Researcher: The target is a transcriptional repressor from an Armatimonadota bacterium.

Target sequence: MARHPEYVRMLGVLKDDGYRVTAPRRALLRALAETTEPLSVQELHAQVNPDYKPGDEESEEEINLVTVYRFANLLVEMGLVRRVEFGQGYYRYEREESQTGPHHHHIVCRQCNRVEDFHGCDLQGLTERLEGDTGFRIERHQLELYGVCPQCLENPAPDTRRTSGGRTVAVE

Starting minibinder: MSEKEMKKEIKEMQKLLNKFAKIIVNNNFSQEEFEEMIDLYEKAMKLIKKAKKAKNLKELKKIKKELMEMIAEVLNR

Predicted structure:
Amino acid sequence: MARHPEYVRMLGVLKDDGYRVTAPRRALLRALAETTEPLSVQELHAQVNPDYKPGDEESEEEINLVTVYRFANLLVEMGLVRRVEFGQGYYRYEREESQTGPHHHHIVCRQCNRVEDFHGCDLQGLTERLEGDTGFRIERHQLELYGVCPQCLENPAPDTRRTSGGRTVAVE
Amino acid sequence: MSEKEMKKEIKEMQKLLNKFAKIIVNNNFSQEEFEEMIDLYEKAMKLIKKAKKAKNLKELKKIKKELMEMIAEVLNR
């Protein structure tokens, strides 16, 4: 029976660090390994509670919301998952890429909030230089780039920097 | 008899917690609001655990009242 490689990797790290990996924790690891998009806690909760229906008062969560939230954040602390926030005011969660796969990072359009994934980031030279300069051991990185997507370049919106909540935001 | 009634009260508390969870997952909250809801839900879970250890119905109903007041506070937001 083949299991997702990222699930196997994350499970191994948890076990090696001495964590008990219960059935709820395995379900959450599978959801995070298999997803192709960053998921909010509510989306994670829905994926691991498929029989929990908003309109059915008698449906009950199998994996409670606190378990989902606390475990997702534990995985962030362990560097297995990262939190991303795309200017929407809440966090989403996605796995950190393994060394055997392409890293994927995000480009966010500051006008329409479209998100594009990219991979192939090579920051080794920069991280080695920074380790030499600061004395830190750098264990991971996260890259989000902000710009303007091709569609917004062709169809410029009014200057949103002046109308966002009555505040002016300078973008260089 | 009183043990059966205590089990009924605990089941009603669990139903209240389940309704609270539905409110959290079915509404749009800012991250700060969401984290507040998670903390309150965790406190509600602890009240139910405390109720399961209650020695008598009087103690249990006092804990249930505390739970109901907590959830009512959420509904006023």
């Amino acid at each position: 029976m083949a299991r997702h490689p990222e699930y196997v990797r994350m499970l191994g790290v948890l076990k090696d660090d001495g964590y008990r990996v219960t059935a709820p924790r395995r379900a959450l690891l599978r959801a995070l390994a298999e997803t192709t998009e960053p998921l909010s806690v509510q989306e994670l909760h829905a994926q691991v509670n498929p029989d929990y229906k908003p309109g059915d008062e008698e449906s009950e969560e199998e994996i409670n919301l606190v378990t989902v939230y606390r475990f997702a954040n534990l995985l962030v602390e362990m560097g297995l998952v990262r939190r991303v926030e795309f200017g929407q005011g809440y966090y989403r969660y996605e796995r950190e890429e393994s060394q055997t796969g392409p890293h994927h990072h995000h480009i966010v359009c500051r006008q329409c909030n479209r998100v594009e994934d990219f991979h192939g980031c090579d920051l080794q030279g920069l991280t080695e230089r920074l380790e030499g300069d600061t004395g830190f051991r750098i264990e991971r990185h996260q890259l989000e780039l902000y710009g303007v997507c091709p569609q917004c370049l062709e169809n410029p919106a009014p200057d949103t920097r002046r109308t966002s909540g009555g505040r002016t935001v300078a973008v260089e | 008899m009183s043990e059966k009634e205590m089990k009924k009260e605990i089941k009603e508390m669990q139903k209240l917690l389940n309704k609270f969870a539905k409110i959290i997952v079915n509404n749009n909250f800012s991250q700060e609001e969401f984290e507040e809801m998670i903390d309150l839900y965790e406190k509600a879970m602890k009240l139910i655990k405390k109720a399961k250890k209650a020695k008598n119905l009087k103690e249990l109903k006092k804990i249930k009242k505390e739970l109901m007041e907590m959830i009512a506070e959420v509904l006023n937001r």

Modeller: Every structure and every effect on binding here is computed rather than measured.

Researcher: Suppose the first trial swaps A21Q into the binder. Would that be an upgrade?

Modeller: No, a predicted downgrade. Ala21, in the binder's first helix, only grazes the target's Tyr52 and Glu61. Glutamine hydrogen-bonds to Glu61 and the Leu65 backbone, but the binder's Asn18 and Lys22 lose their backbone hydrogen bonds to Tyr52. The new contacts may not repay that loss.

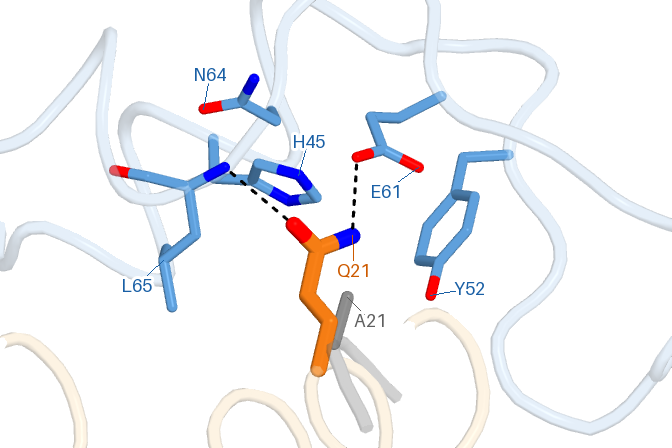
A21Q near the target's Tyr52, Glu61 and Leu65, with the old side chain gray, the new one orange and target residues blue. Throughout, dashed lines are the polar contacts of just the one model drawn; the discussion ignores those that don't recur across predictions.

Researcher: If the current lead, still the starting design, acquires I38P, which way does binding move?

Modeller: Downward, the prediction says. Ile38, in the second helix, rests against the target's Leu65 and Tyr69. Proline trades Leu65 for Arg70, and the binder sits differently. Proline tends to bend helices, which could explain the shift.

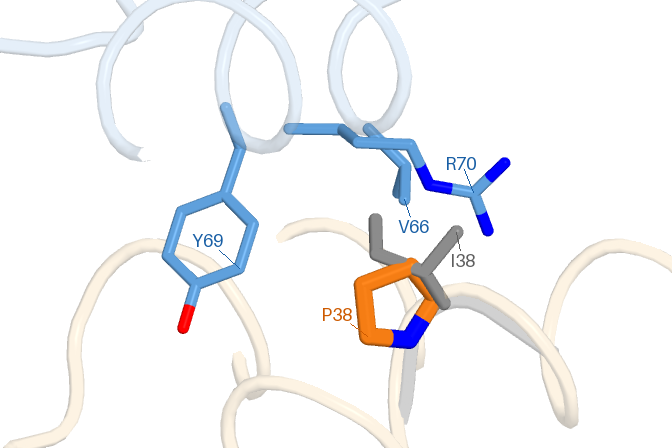
I38P near the target's Val66, Tyr69 and Arg70, with the old binder laid onto the new pose.

Researcher: Tell me whether Q31Y affects binding.

Modeller: It seems to: modelled binding weakens. Gln31, early in the second helix, touches the target's Tyr90 and Tyr91 and hydrogen-bonds to the Tyr91 backbone. Tyrosine keeps a backbone link to Gly89 and still meets Tyr91, but gives up the Tyr90 contact and the bond to Tyr91.

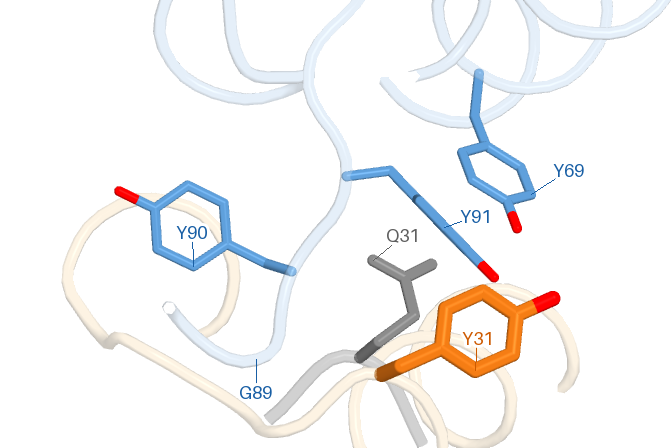
Q31Y beside the target's Gly89, Tyr90 and Tyr91.

Researcher: Can K11G+K22P+E35W out-bind the current lead?

Modeller: No, it is predicted to fall short, with no reliable placement on the target. The binder's Lys11 has no lasting contact, but Lys22 bonds along the target's loop from Tyr52 to Ser59, and Glu35 bonds to Tyr69. Glycine and proline could also unsettle the first helix. The three effects can't be separated.

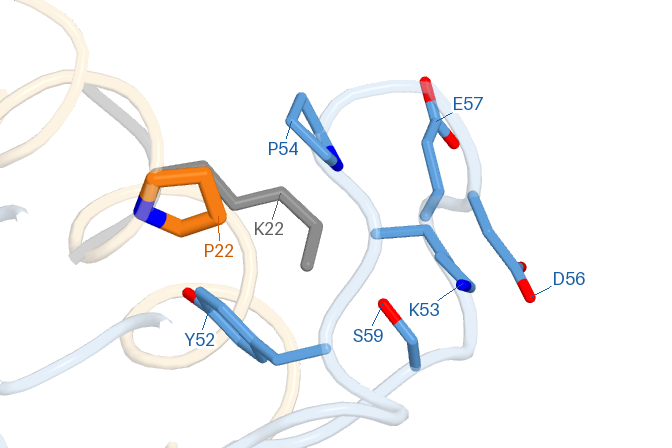
K22P near the target's Tyr52, Asp56 and Ser59, with the variant laid onto the earlier design's pose.

Researcher: I24Q: good idea or bad idea for binding?

Modeller: Bad idea; computed binding drops sharply. The binder's Ile24 lies against the target's Leu65, and with glutamine no dependable arrangement emerges. A polar amide probably suits that greasy contact poorly.

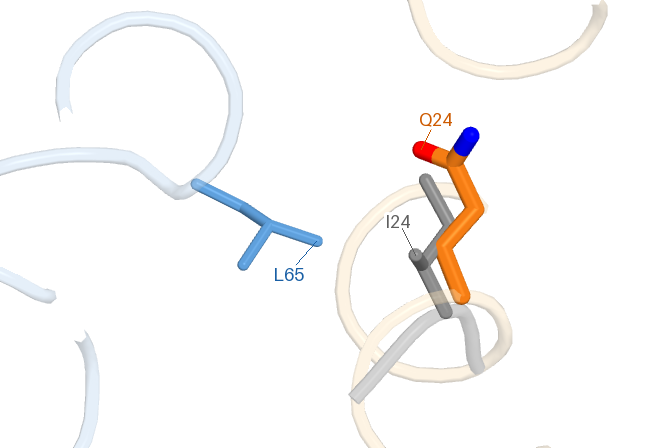
I24Q beside the target's Leu65.

Researcher: Would V25W bind less well than the current lead?

Modeller: Yes, less well in the prediction. The binder's Val25 nestles among the target's Gln42, His45 and Leu65. Tryptophan reaches Ala46, Tyr52 and Pro54 and bonds to His45, but leaves Leu65, while the binder's Asn18 and Lys22 lose their backbone bonds to Tyr52. The ring may be too bulky.

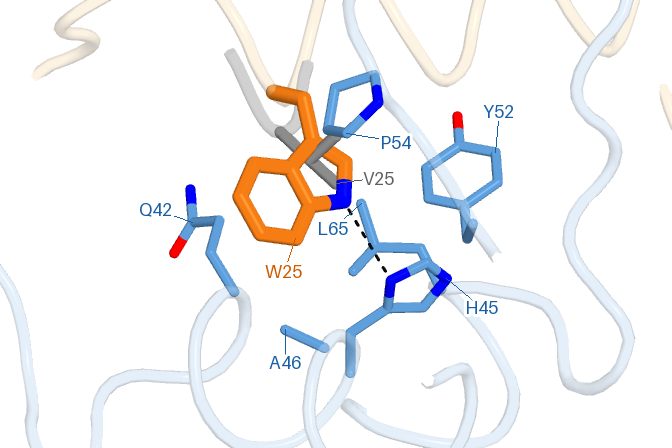
V25W among the target's Gln42, His45, Tyr52, Pro54 and Leu65.

Researcher: Suppose we take A21N. Is that an upgrade?

Modeller: No, an expected downgrade. Asparagine gains a hydrogen bond to the target's Glu61 but, like glutamine, costs the binder its two backbone bonds to Tyr52. Even the shorter amide appears to disturb its neighbours.

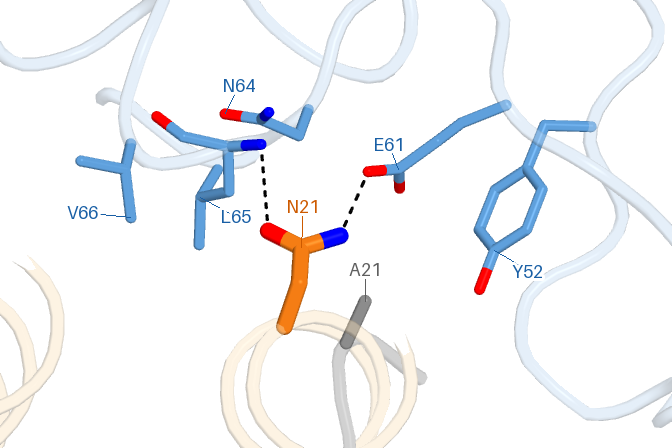
A21N near the target's Tyr52, Glu61 and Leu65.

Researcher: Where does binding go with K22R+E35K+I38V?

Modeller: Steeply downward, by the prediction, and the binder's placement becomes uncertain. The substitutions alter its contacts with the target's Tyr52 loop, Tyr69 and Leu65 all at once. Lysine at 35 might be repelled by the target's Arg70, but no single substitution can be blamed.

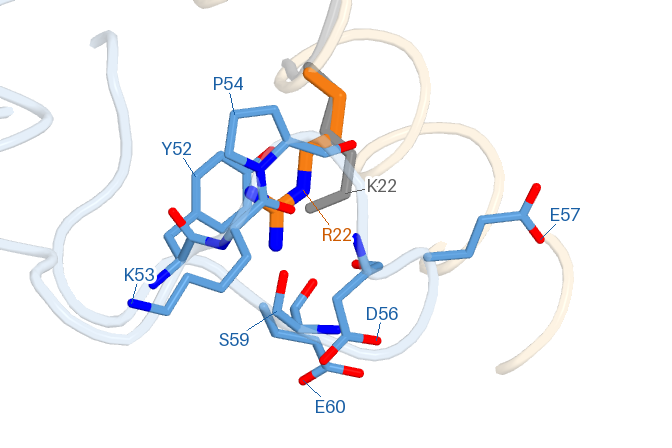
K22R near the target's Tyr52, Glu57 and Ser59, with the variant laid onto the earlier design's pose.

Researcher: Does E42Q affect binding?

Modeller: It seems to: predicted binding weakens. The binder's Glu42, in the second helix, touches the target's Val66 and forms a salt bridge with Arg70. Glutamine keeps Val66 but offers Arg70 only a neutral hydrogen bond, and the binder's Glu35 loses its bond to Tyr69. The charge probably matters.

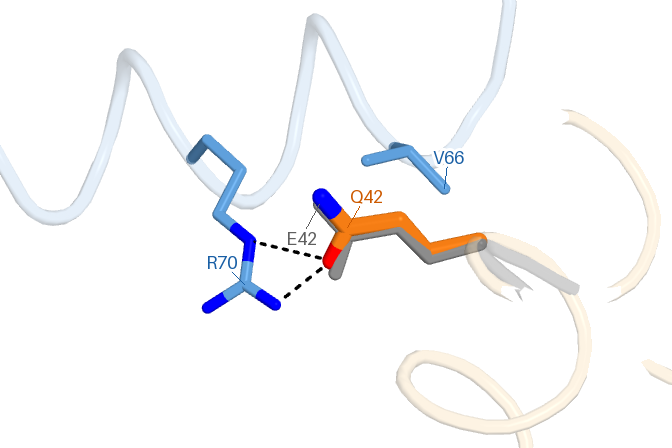
E42Q beside the target's Val66 and Arg70.

Researcher: Can F34H beat the current lead?

Modeller: No, its modelled binding falls short. The binder's Phe34 covers the target's Val41, Gln42 and Tyr69. Histidine hydrogen-bonds to Tyr69 but leaves the other two, and the binder shifts. This patch likely prefers a nonpolar side chain.

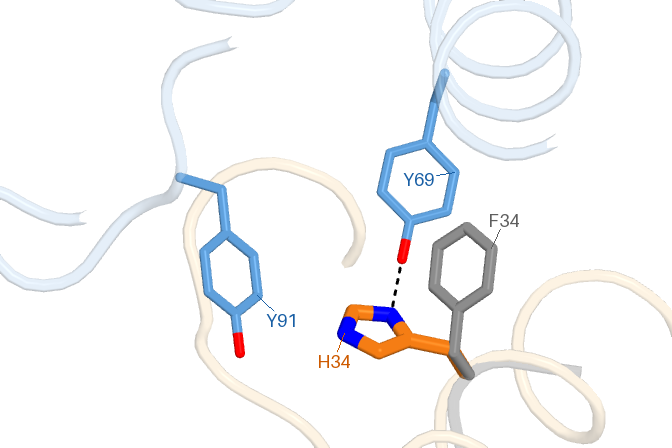
F34H near the target's Tyr69 and Tyr91, with the old binder laid onto the new pose.

Researcher: A21E: good idea or bad?

Modeller: Bad idea; expected affinity drops. Glutamate bonds to the target's His45, Tyr52 and Leu65 backbone, yet the binder's Asn18 lets go of Ser59 and Glu60, and Lys22 loses its backbone bond to Tyr52. Again, gains at 21 come with losses nearby.

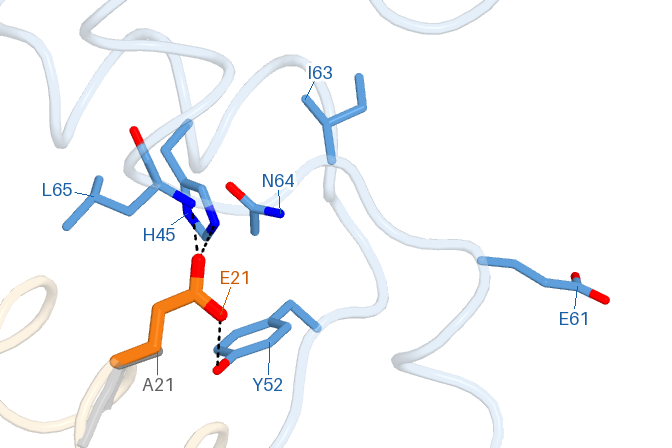
A21E among the target's His45, Tyr52, Glu61 and Leu65.

Researcher: Would A21Q+V25L+Q31Y bind less well than the current lead?

Modeller: No, it is predicted to bind better, and becomes the current lead. The binder's Gln21 now bonds to both Tyr52 and Glu61 on the target. Leu25 keeps valine's partners and adds Pro54, while Tyr31 touches Tyr91. Elsewhere, the binder's Lys15 pairs with Glu57 and its Ile24 backbone bonds to Gln42, though Asn18 loses its hold.

A21Q and Q31Y each fare worse alone, so their value may depend on context. V25L has no trial of its own, so the credit stays with the combination.

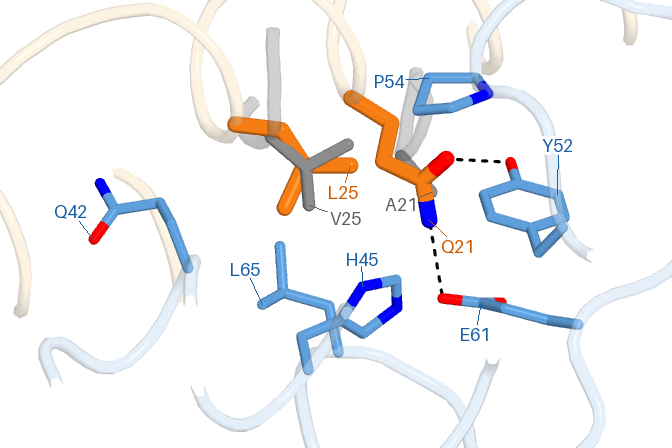
V25L and A21Q among the target's Gln42, His45, Tyr52, Pro54, Glu61 and Leu65.

Researcher: Suppose we add N18R. An upgrade?

Modeller: Yes, a predicted upgrade, and it is carried forward. The binder's Asn18 has no stable partner by now. Arginine reaches the target's Gly55 and forms a salt bridge with Glu57, as the binder's Lys15 gives up its own. A long, positive side chain plausibly suits this acidic loop.

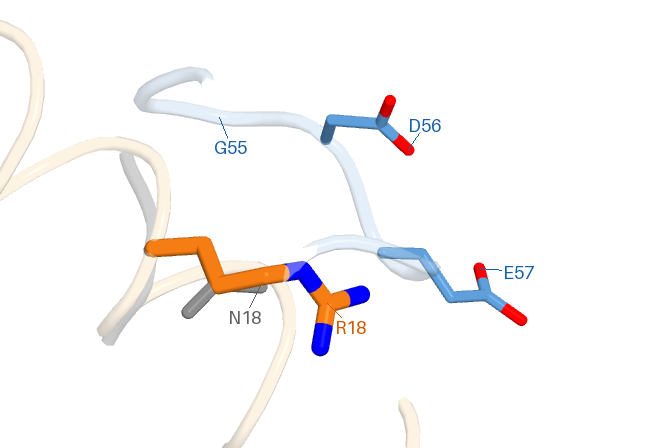
N18R beside the target's Gly55, Asp56 and Glu57.

Researcher: If the current lead then acquires R18D, which way does binding move?

Modeller: Far downward, as modelled. Aspartate loses the target's Gly55 and Glu57, the binder's Gln21 drifts from Glu61 toward Glu62 and Leu65, and Leu25 leaves Pro54. The acidic loop probably repels the short, negative side chain.

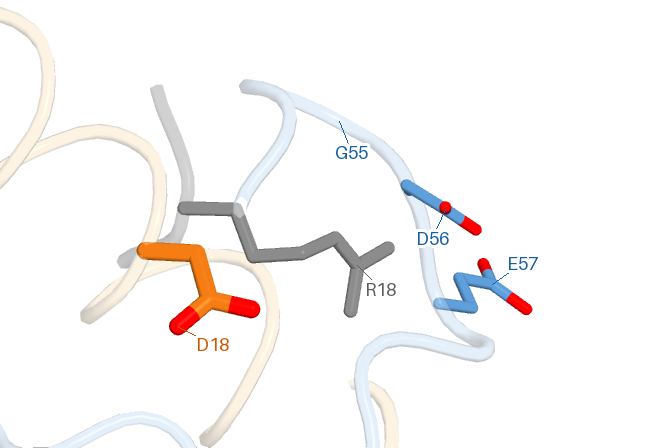
R18D beside the target's Gly55, Asp56 and Glu57.

Researcher: Tell me whether Q21R+N28L+E42L affects binding.

Modeller: It seems to: computed binding weakens greatly. The binder's Arg21 keeps the target's Tyr52 and forms a salt bridge with Glu61, and Leu28, in the connecting loop, touches Tyr90 as asparagine does. But Leu42 loses Val66 and the salt bridge to Arg70, while Arg18 loses Glu57 and Leu25 loses Pro54. The missing charge at 42 fits the E42Q result, though this trial doesn't isolate it.

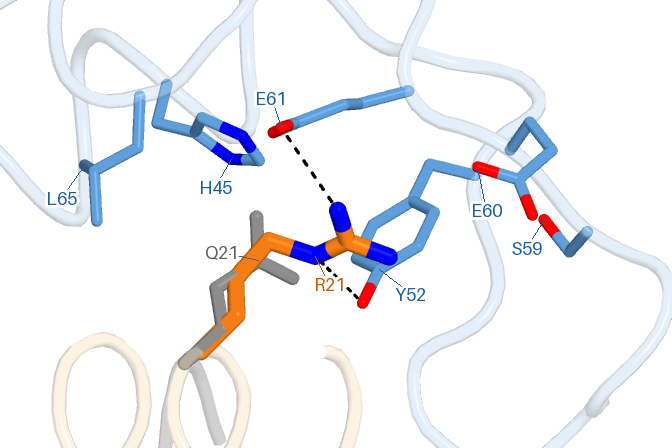
Q21R near the target's His45, Tyr52 and Glu61.

Researcher: Can F34M out-bind the current lead?

Modeller: Yes, it is predicted to, and it takes over. The binder's Met34 keeps the target's Val41 and Tyr69 and drops Gln42. A flexible nonpolar chain may fit more comfortably, but the contacts alone don't explain the gain.

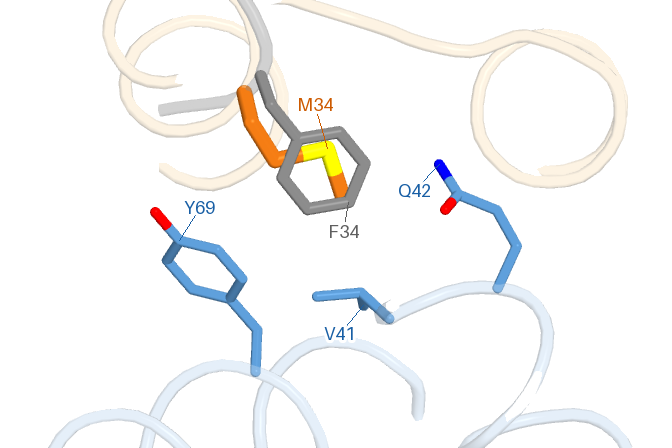
F34M among the target's Val41, Gln42 and Tyr69.

Researcher: Y31L+M34L+E35I: good idea or bad?

Modeller: Bad idea; predicted binding drops. The leucines keep their predecessors' target partners, Arg83 and Tyr91 for position 31, Val41 and Tyr69 for 34. Ile35 only brushes Tyr69 and cannot make glutamate's hydrogen bond. That is the visible loss, although the leucines could contribute.

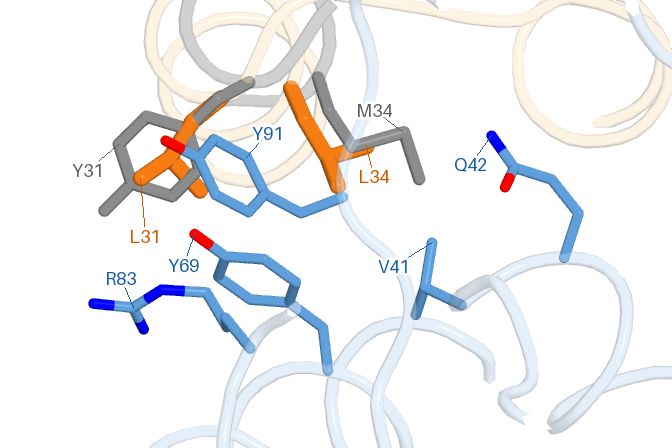
M34L and Y31L near the target's Val41, Tyr69, Arg83 and Tyr91.

Researcher: Which design comes out best overall?

Modeller: The one carrying N18R+A21Q+V25L+Q31Y+F34M. It is predicted to bind far better than the start, with a confidently modelled interface.

Final sequence: MSEKEMKKEIKEMQKLLRKFQKIILNNNFSYEEMEEMIDLYEKAMKLIKKAKKAKNLKELKKIKKELMEMIAEVLNR

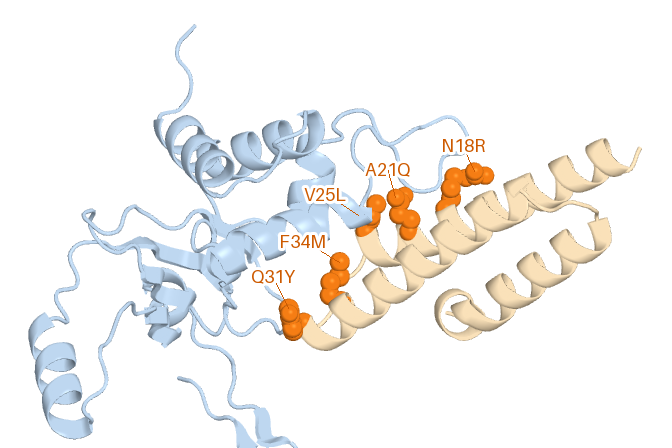
The whole final complex, with the target pale blue, the binder pale orange and side chains that differ from the start as orange spheres.

Researcher: What does this target want from a binder?

Modeller: The predictions favor a nonpolar centre: binder Ile24, Leu25 and Ile38 around the target's Leu65, and Met34 against Val41 and Tyr69. Around it, they favor arginine at 18 beside the acidic loop, where it still touches Gly55 and Glu57 in the final design, though without the salt bridge. Along the second helix, Glu35 bonds to Tyr69, while Asp39 and Glu42 pair with Arg70. Gln21, linking Tyr52 and Glu61, and Tyr31, against Arg83 and Tyr91, are favored as part of a set with Leu25.

They disfavor aspartate at 18, polar replacements at 24 or 34, tryptophan at 25, proline in the contact helices and losing the charge at 42. Extra hydrogen bonds are a poor guide when they cost neighbouring residues their hold.